Client: My antibody Fv covers a patch of strands and adjoining loops on a cold shock domain-containing protein from Acidimicrobiia. What holds it there?

Target: MTDLPPAALASDAEPAEAFTARTGVVTSFDDHVGTGTLADDTTGRTWWFHCTRIAGGSRTVALGEAVTFLVEPGPTGLEAVAVAPTPVSGS

Starting Fv: VH: QVQLVQSGAEVKKPGASVKVSCKASGYIPKHLTIHWVRQAPGQGLEWMGYIIVAPGIAKYNEKFKGKATMTSDTSASTAYMELSSLRSDDTAVYYCARYPDADDPRQYWGQGTTVTVSS VL: DIVMTQSPSTLSASVGDRVTITCKASQSIDDDLAWYQQKPGKAPKLLISDASTLQSGVPSRFSGSGSGTEFTLTISSLQPDDFATYFCQQDNKLPYTFGQGTKLEIK

Predicted structure:
């Protein structure tokens, strides 16, 4: 059915949290609807995203993938955007 | 409605390990993240970390790194926590919980698993 | 780690009393504070999320307030079922941390 972000998640974030680069892990992705969720590495909070907001033209993302993202206003509140795989860092 | 059922009580000697399970049943959300919280006798609650069941990815409270290992079995909707090199101060009740998230605003707790470490 | 300090540690009160429990955070946690009730031998029960949002099925005599670093849980008219231990927890930043608890006892 329709996978809209819960009102609580869409409305909870402060405007100042928008536009800050973040890291997280993909917690769900529904290929049929084209939506997913990710967990923020700093807060543990879950953010909703649409596949059109995945960077680089891909419409899918792997479950459990480490990602970078931004939080921006969307139709029903704040959502994750610019979702991209986290580059592997040299150690 | 989700129900979390934990494995039964354990009595262990120092130096042993124990593996506690937490099985989700009922309506299982699209993603399942299980948090672990301990409570030593007569003391407060300590958050140990969480595991995202499907990918099997855990985030630990630094205090419990090296003591606790969280794993999962996605097909069984089950999270596990193994405690290694047990000491008497690991004696506690260990709870699993599902915190509110995008799919379900309700919070669910397991019944707790008592782990007793004694000589 | 964000330290959560509750006061008082123990509170004696009678049925019908108004009681207030406070929780102080070592740094701002915005409104990211939960209140829990725990009875002996039972798991904690979430009463209030986001400092002031009452959970479904929780009596309206429970209320929460505060933001930033100072928060209160208020029970406006204490009932027999309310004698329990109460914990606050911040969920602003990992690791999540609890206050040490407040035991509410019948006088």
């Amino acid at each position: 059915m329709t996978d809209l972000p819960p009102a609580a998640l869409a409305s909870d974030a402060e405007p100042a949290e928008a536009f800050t680069a973040r890291t997280g892990v993909v917690t769900s992705f529904d290929d049929h609807v084209g939506t997913g969720t990710l967990a923020d590495d700093t807060t543990g909070r879950t953010w909703w995203f649409h596949c059109t907001r995945i960077a680089g033209g891909s419409r899918t993302v792997a479950l459990g993938e480490a990602v970078t993202f931004l939080v921006e206003p969307g139709p029903t509140g704040l959502e994750a955007v610019a979702v991209a795989p986290t580059p592997v860092s040299g150690s | 409605q989700v129900q979390l059922v934990q494995s039964g009580a354990e009595v262990k000697k120092p130096g042993a390990s124990v593996k506690v399970s937490c099985k989700a049943s009922g309506y299982i959300p699209k993603h399942l993240t299980i948090h672990w919280v301990r409570q030593a006798p007569g003391q407060g609650l300590e958050w140990m970390g969480y595991i995202i069941v499907a990918p099997g990815i855990a985030k630990y409270n630094e205090k419990f790194k090296g003591k606790a290992t969280m794993t999962s079995d996605t097909s069984a909707s089950t999270a596990y926590m193994e405690l290694s090199s047990l000491r008497s101060d690991d004696t506690a009740v260990y709870y699993c919980a599902r915190y509110p998230d995008a799919d379900d605003p309700r919070q669910y707790w397991g019944q707790g698993t008592t782990v007793t470490v004694s000589s | 780690d964000i330290v959560m300090t509750q006061s008082p540690s123990t509170l004696s009160a009678s049925v019908g009393d108004r009681v207030t429990i406070t929780c102080k955070a070592s740094q701002s946690i915005d409104d990211d504070l939960a209140w829990y009730q725990q009875k002996p031998g039972k798991a904690p029960k979430l009463l209030i999320s986001d400092a002031s949002t009452l959970q479904s099925g929780v009596p309206s005599r429970f209320s929460g307030s505060g933001s930033g670093t100072e928060f209160t849980l208020t029970i406006s008219s204490l009932q027999p079922d309310d004698f329990a231990t109460y914990f606050c927890q911040q969920d602003n930043k990992l690791p999540y941390t609890f206050g040490q608890g407040t035991k509410l006892e019948i006088k």

Consultant: All structures and binding effects here are computed, not measured. H: and L: mark the heavy and light chains, each numbered sequentially; target residues have no prefix. H:I52, H:A54, H:P55 and H:I57 in CDR-H2 cover V25, T27, L63 and G64, while H:H31 meets T27 and S28. L:L94 and L:Y96 hydrogen-bond to the backbone of T42 and T43. Salt bridges join H:K59 to D41 and L:D32 to R45. We'll compare each design with the best so far, the template.

Client: What does H:Y50N do?

Consultant: Predicted affinity hardly moves, so the template stays. This CDR-H2 tyrosine only grazes A39, D40 and G44, and asparagine makes no lasting contact. The L:D32 salt bridge to R45 also disappears, suggesting that neither it nor the ring is essential.

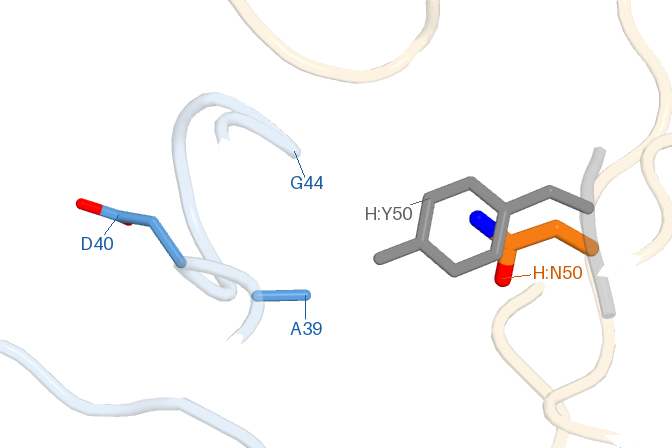
H:Y50N is shown with the old side chain gray, the new one orange, and target residues A39, D40 and G44 blue. Each close-up shows one of several predicted models, with close polar atoms joined by dashes; the discussion ignores those that don't recur across predictions.

Client: And H:A102L with L:D32W?

Consultant: The pair is predicted to diminish binding. In the template, H:A102 in CDR-H3 skims T37 and T46, and L:D32 in CDR-L1 pairs with R45. Both mutations add bulk and one removes a charge, but the new complex cannot be modelled reliably, and neither can be singled out.

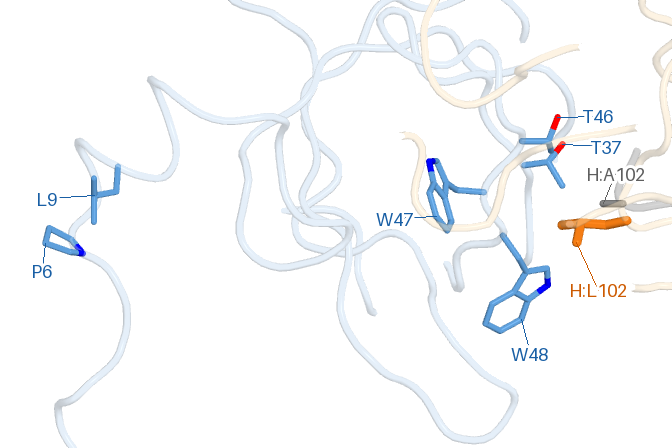
H:A102L is shown with target residues including T37, T46, W47 and W48.

Client: What about L:D91H with L:K93N?

Consultant: Predicted affinity falls. Both original CDR-L3 residues make only glancing contacts, L:D91 with T43 and R45, L:K93 with T42 and T43. This design's placement on the target is uncertain, so contacts cannot explain the loss.

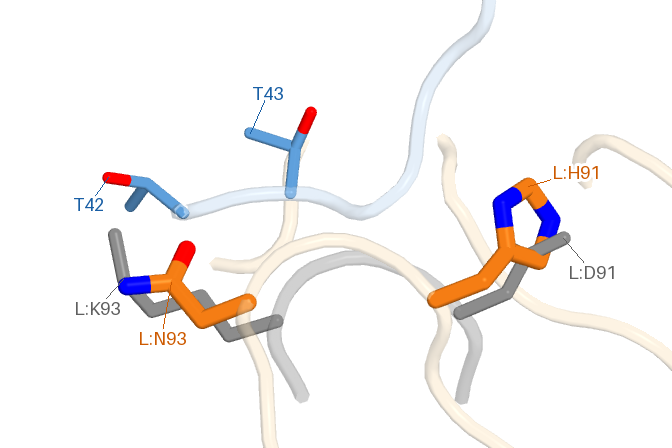
L:D91H and L:K93N appear beside target T42 and T43.

Client: How does H:A102V fare?

Consultant: Predicted affinity rises sharply, and this becomes the template. Where alanine merely brushes T37 and T46, valine rests against T46, and neighbouring H:D101 gains a hydrogen bond to that threonine. The small branched side chain probably fills a gap and settles CDR-H3 against the strand.

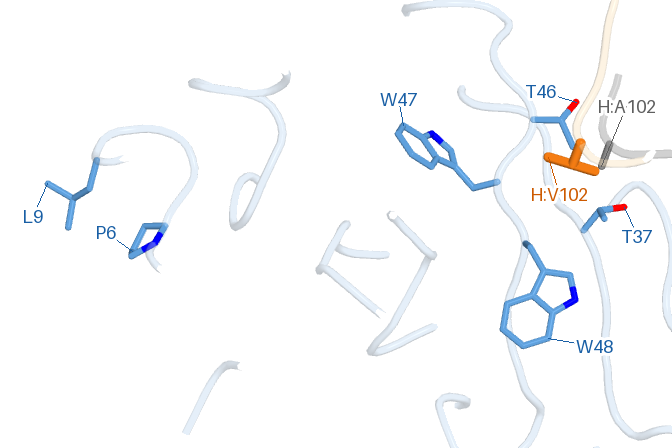
H:A102V appears with target residues including T37, T46, W47 and W48.

Client: Suppose we combine H:P55Q and H:I57V?

Consultant: That is predicted to diminish binding greatly. H:P55 lies against L63 and G64, and H:I57 against V25 and G64; the mutant has no trustworthy placement. Losing proline's rigidity and some nonpolar surface might unsettle CDR-H2, but this design cannot separate the two mutations.

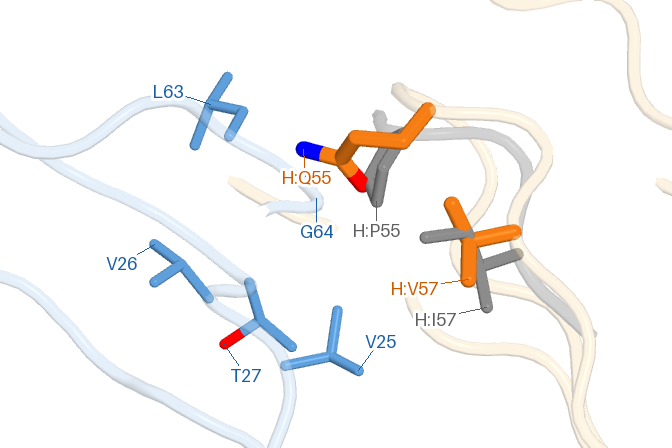
H:P55Q and H:I57V are drawn with target V25, V26, T27, L63 and G64.

Client: And H:I57E alone?

Consultant: Predicted affinity falls. Glutamate still reaches V25 but no longer G64, and H:I52 loses its own contact with V25. A charge is probably a poor match for this nonpolar spot.

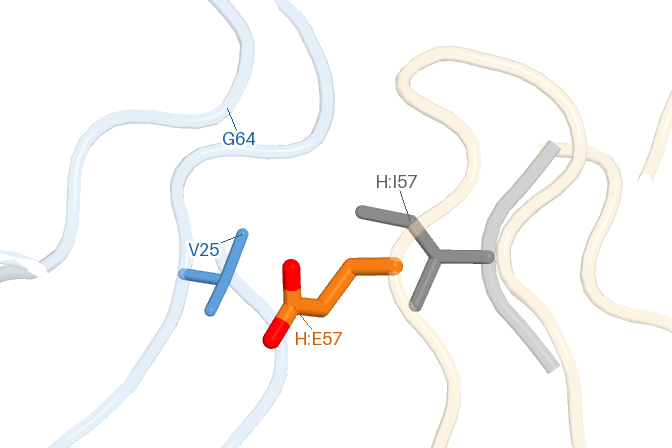
H:I57E is shown beside target V25 and G64.

Client: What happens with H:K30S and H:H31N in CDR-H1?

Consultant: Together they are predicted to boost binding, and both join the template. H:K30's salt bridge with target D30 gives way to faint serine contacts with T27 and S28, while asparagine keeps histidine's contact with T27. Smaller polar residues may suit this edge, but the contacts don't explain the gain or show which mutation provides it.

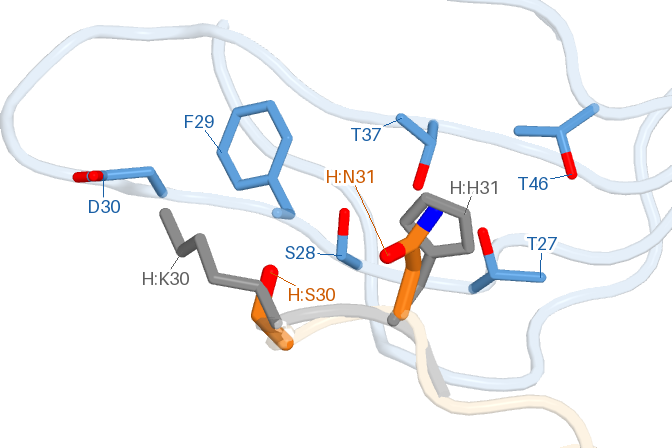
H:K30S and H:H31N appear with target residues including T27, S28 and D30.

Client: How about H:A54W?

Consultant: Predicted affinity falls steeply. Alanine has only marginal contact with L63 in this template, and tryptophan gains nothing more, while H:I57 loses V25. The large ring may shift CDR-H2 out of position.

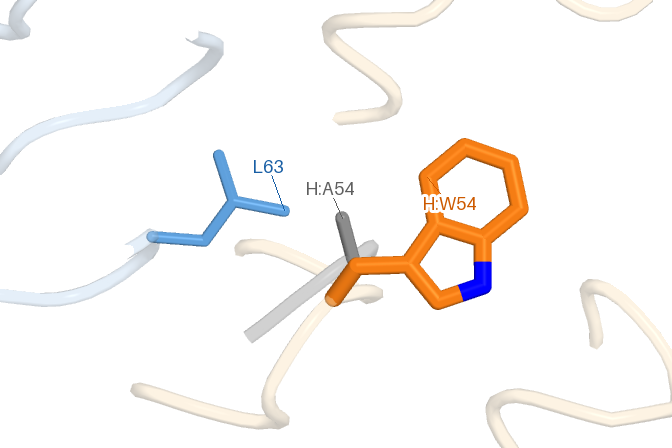
H:A54W is drawn next to target L63.

Client: What does L:N92P do?

Consultant: It is predicted to diminish binding severely. Both residues only skim T42 and T43, so the contacts offer no explanation. Proline restricts the backbone and removes its amide hydrogen, which could strain CDR-L3.

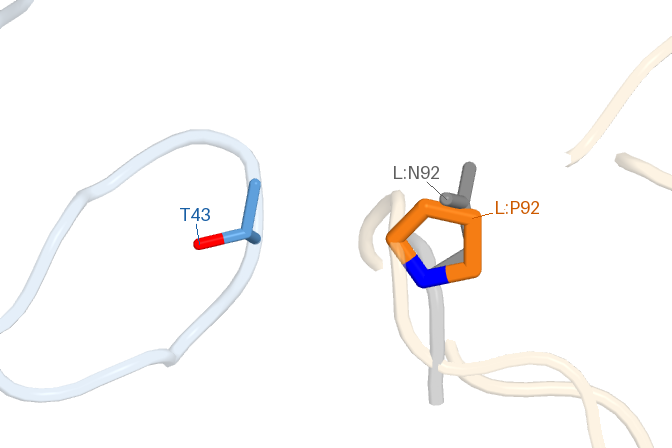
L:N92P is shown near target T43.

Client: And H:K59R?

Consultant: Predicted affinity falls. Arginine preserves the salt bridge with D41, but H:I57 loses contact with V25. Charge alone seems insufficient here; arginine's broader tip may disturb the fit nearby.

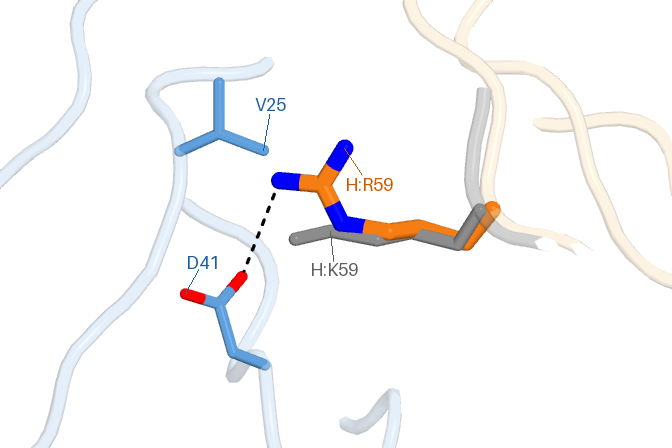
H:K59R appears with target V25 and D41.

Client: What comes of H:T33I?

Consultant: It is predicted to boost binding and enters the template. Threonine at this CDR-H1 position has no persistent contact, whereas isoleucine reaches T27. H:V102 also gains contact with W47 and a backbone hydrogen bond to T46, as H:D101 loses its hydrogen bond there. The added nonpolar bulk may seat both loops more snugly on the strands.

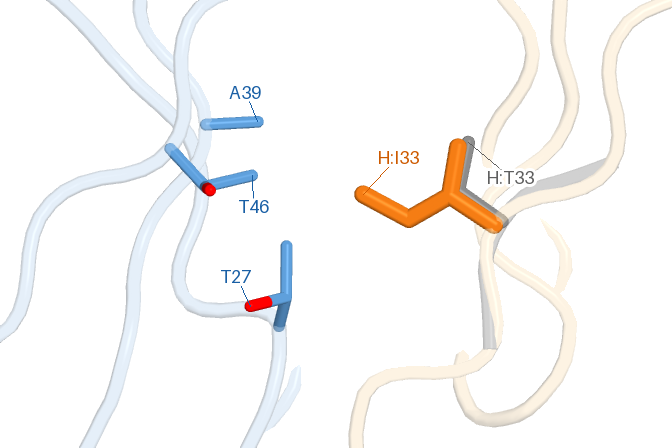
H:T33I is shown with target T27, A39 and T46.

Client: How does L:N92Y compare?

Consultant: Predicted affinity is about level, so the template keeps asparagine. Either residue just grazes T43, although H:A54 loses contact with L63 in the mutant. Since a large ring is tolerated, proline's penalty here probably comes from the backbone.

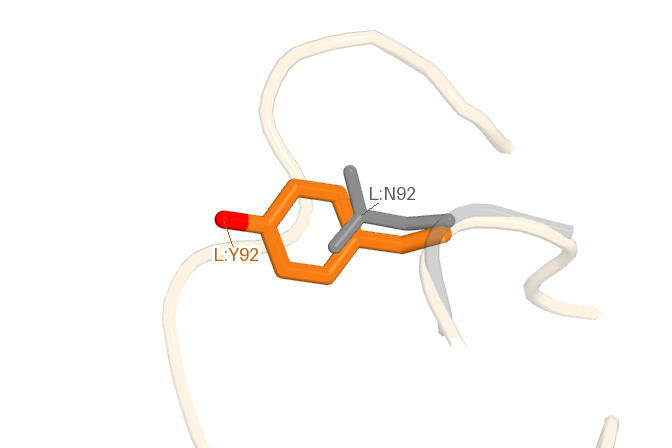
L:N92Y is shown with no target residue close enough to draw.

Client: What about H:I52F with H:V102L?

Consultant: A large fall in predicted affinity follows. Phenylalanine keeps T27 but trades V25 for A39. Valine nestles among T37, T46, W47 and W48 and hydrogen-bonds through the backbone, yet leucine holds none of these contacts. H:Y50 gains G44, but H:N31 loses T27, H:A54 loses L63 and H:P55 loses G64. Extra bulk at either position, or both, may be displacing the heavy chain.

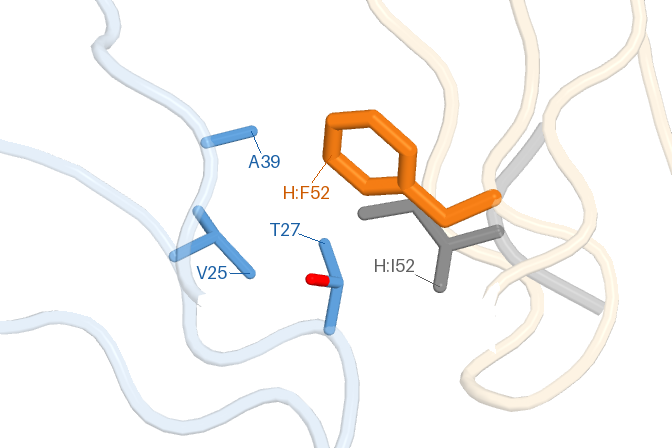
H:I52F is drawn with target V25, T27 and A39.

Client: And L:K93H?

Consultant: Predicted binding is essentially unchanged, and lysine stays. In this template lysine leans on T42, and histidine does likewise, so that contact apparently needs no full positive charge.

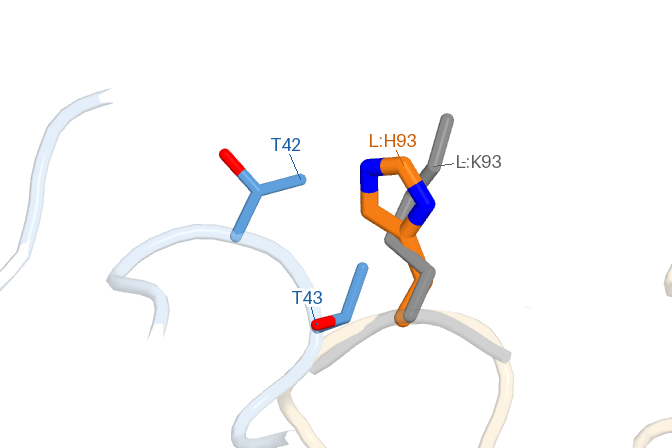
L:K93H appears beside target T42 and T43.

Client: What does H:I57V do by itself?

Consultant: It leaves predicted affinity much the same and is not carried forward. Valine retains V25 but loses G64, while H:A54 loses L63 and H:V102 loses W47. A shorter nonpolar residue thus seems acceptable where glutamate is not. That points to H:P55Q in the earlier pair's decline, though the templates differ.

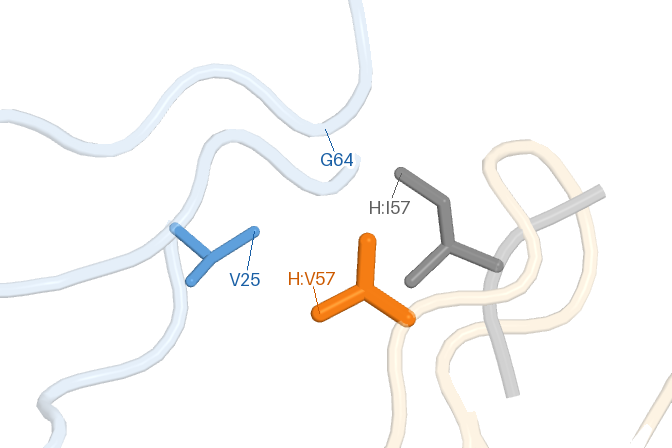
H:I57V is shown with target V25 and G64.

Client: Which design is best overall?

Consultant: The one carrying H:K30S, H:H31N, H:T33I and H:A102V. Its predicted affinity is far above the starting Fv's, and its interface is modelled with confidence.

Final Fv: VH: QVQLVQSGAEVKKPGASVKVSCKASGYIPSNLIIHWVRQAPGQGLEWMGYIIVAPGIAKYNEKFKGKATMTSDTSASTAYMELSSLRSDDTAVYYCARYPDVDDPRQYWGQGTTVTVSS VL: DIVMTQSPSTLSASVGDRVTITCKASQSIDDDLAWYQQKPGKAPKLLISDASTLQSGVPSRFSGSGSGTEFTLTISSLQPDDFATYFCQQDNKLPYTFGQGTKLEIK

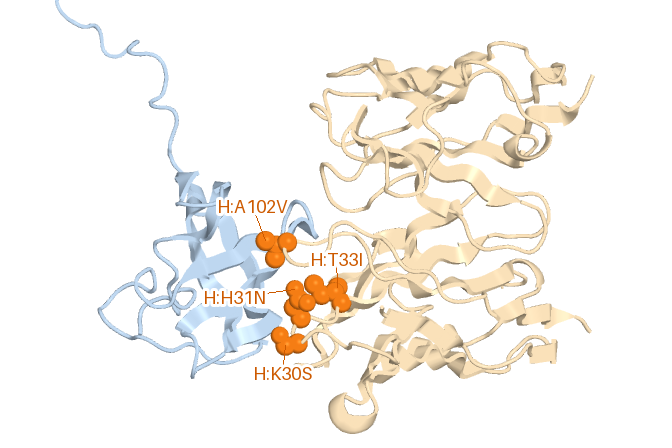
The final complex shows the target pale blue, the binder pale orange, and side chains that differ from the start as orange spheres.

Client: So what does this target want from a binder?

Consultant: The predictions favor compact, branched nonpolar side chains against its strands: H:V102 on T37, T46, W47 and W48, H:I33 on T27, and H:I52 with isoleucine or valine at H:57 over V25. They favor keeping small H:A54 and rigid H:P55 by L63 and G64, lysine at H:59 opposite D41, and the small polar pair H:S30 and H:N31. L:L94 and L:Y96 grip the backbone at T42 and T43, though no mutation tests them.

They argue against glutamate at H:57, tryptophan at H:54, arginine at H:59 and proline at L:92. Leucine at H:102, phenylalanine at H:52 and glutamine at H:55 are suspect, as are L:D32W, L:D91H and L:K93N, but each appears only in combination. Overall, the predictions favor modest nonpolar additions where contact is thin, while preserving the shape of the loops.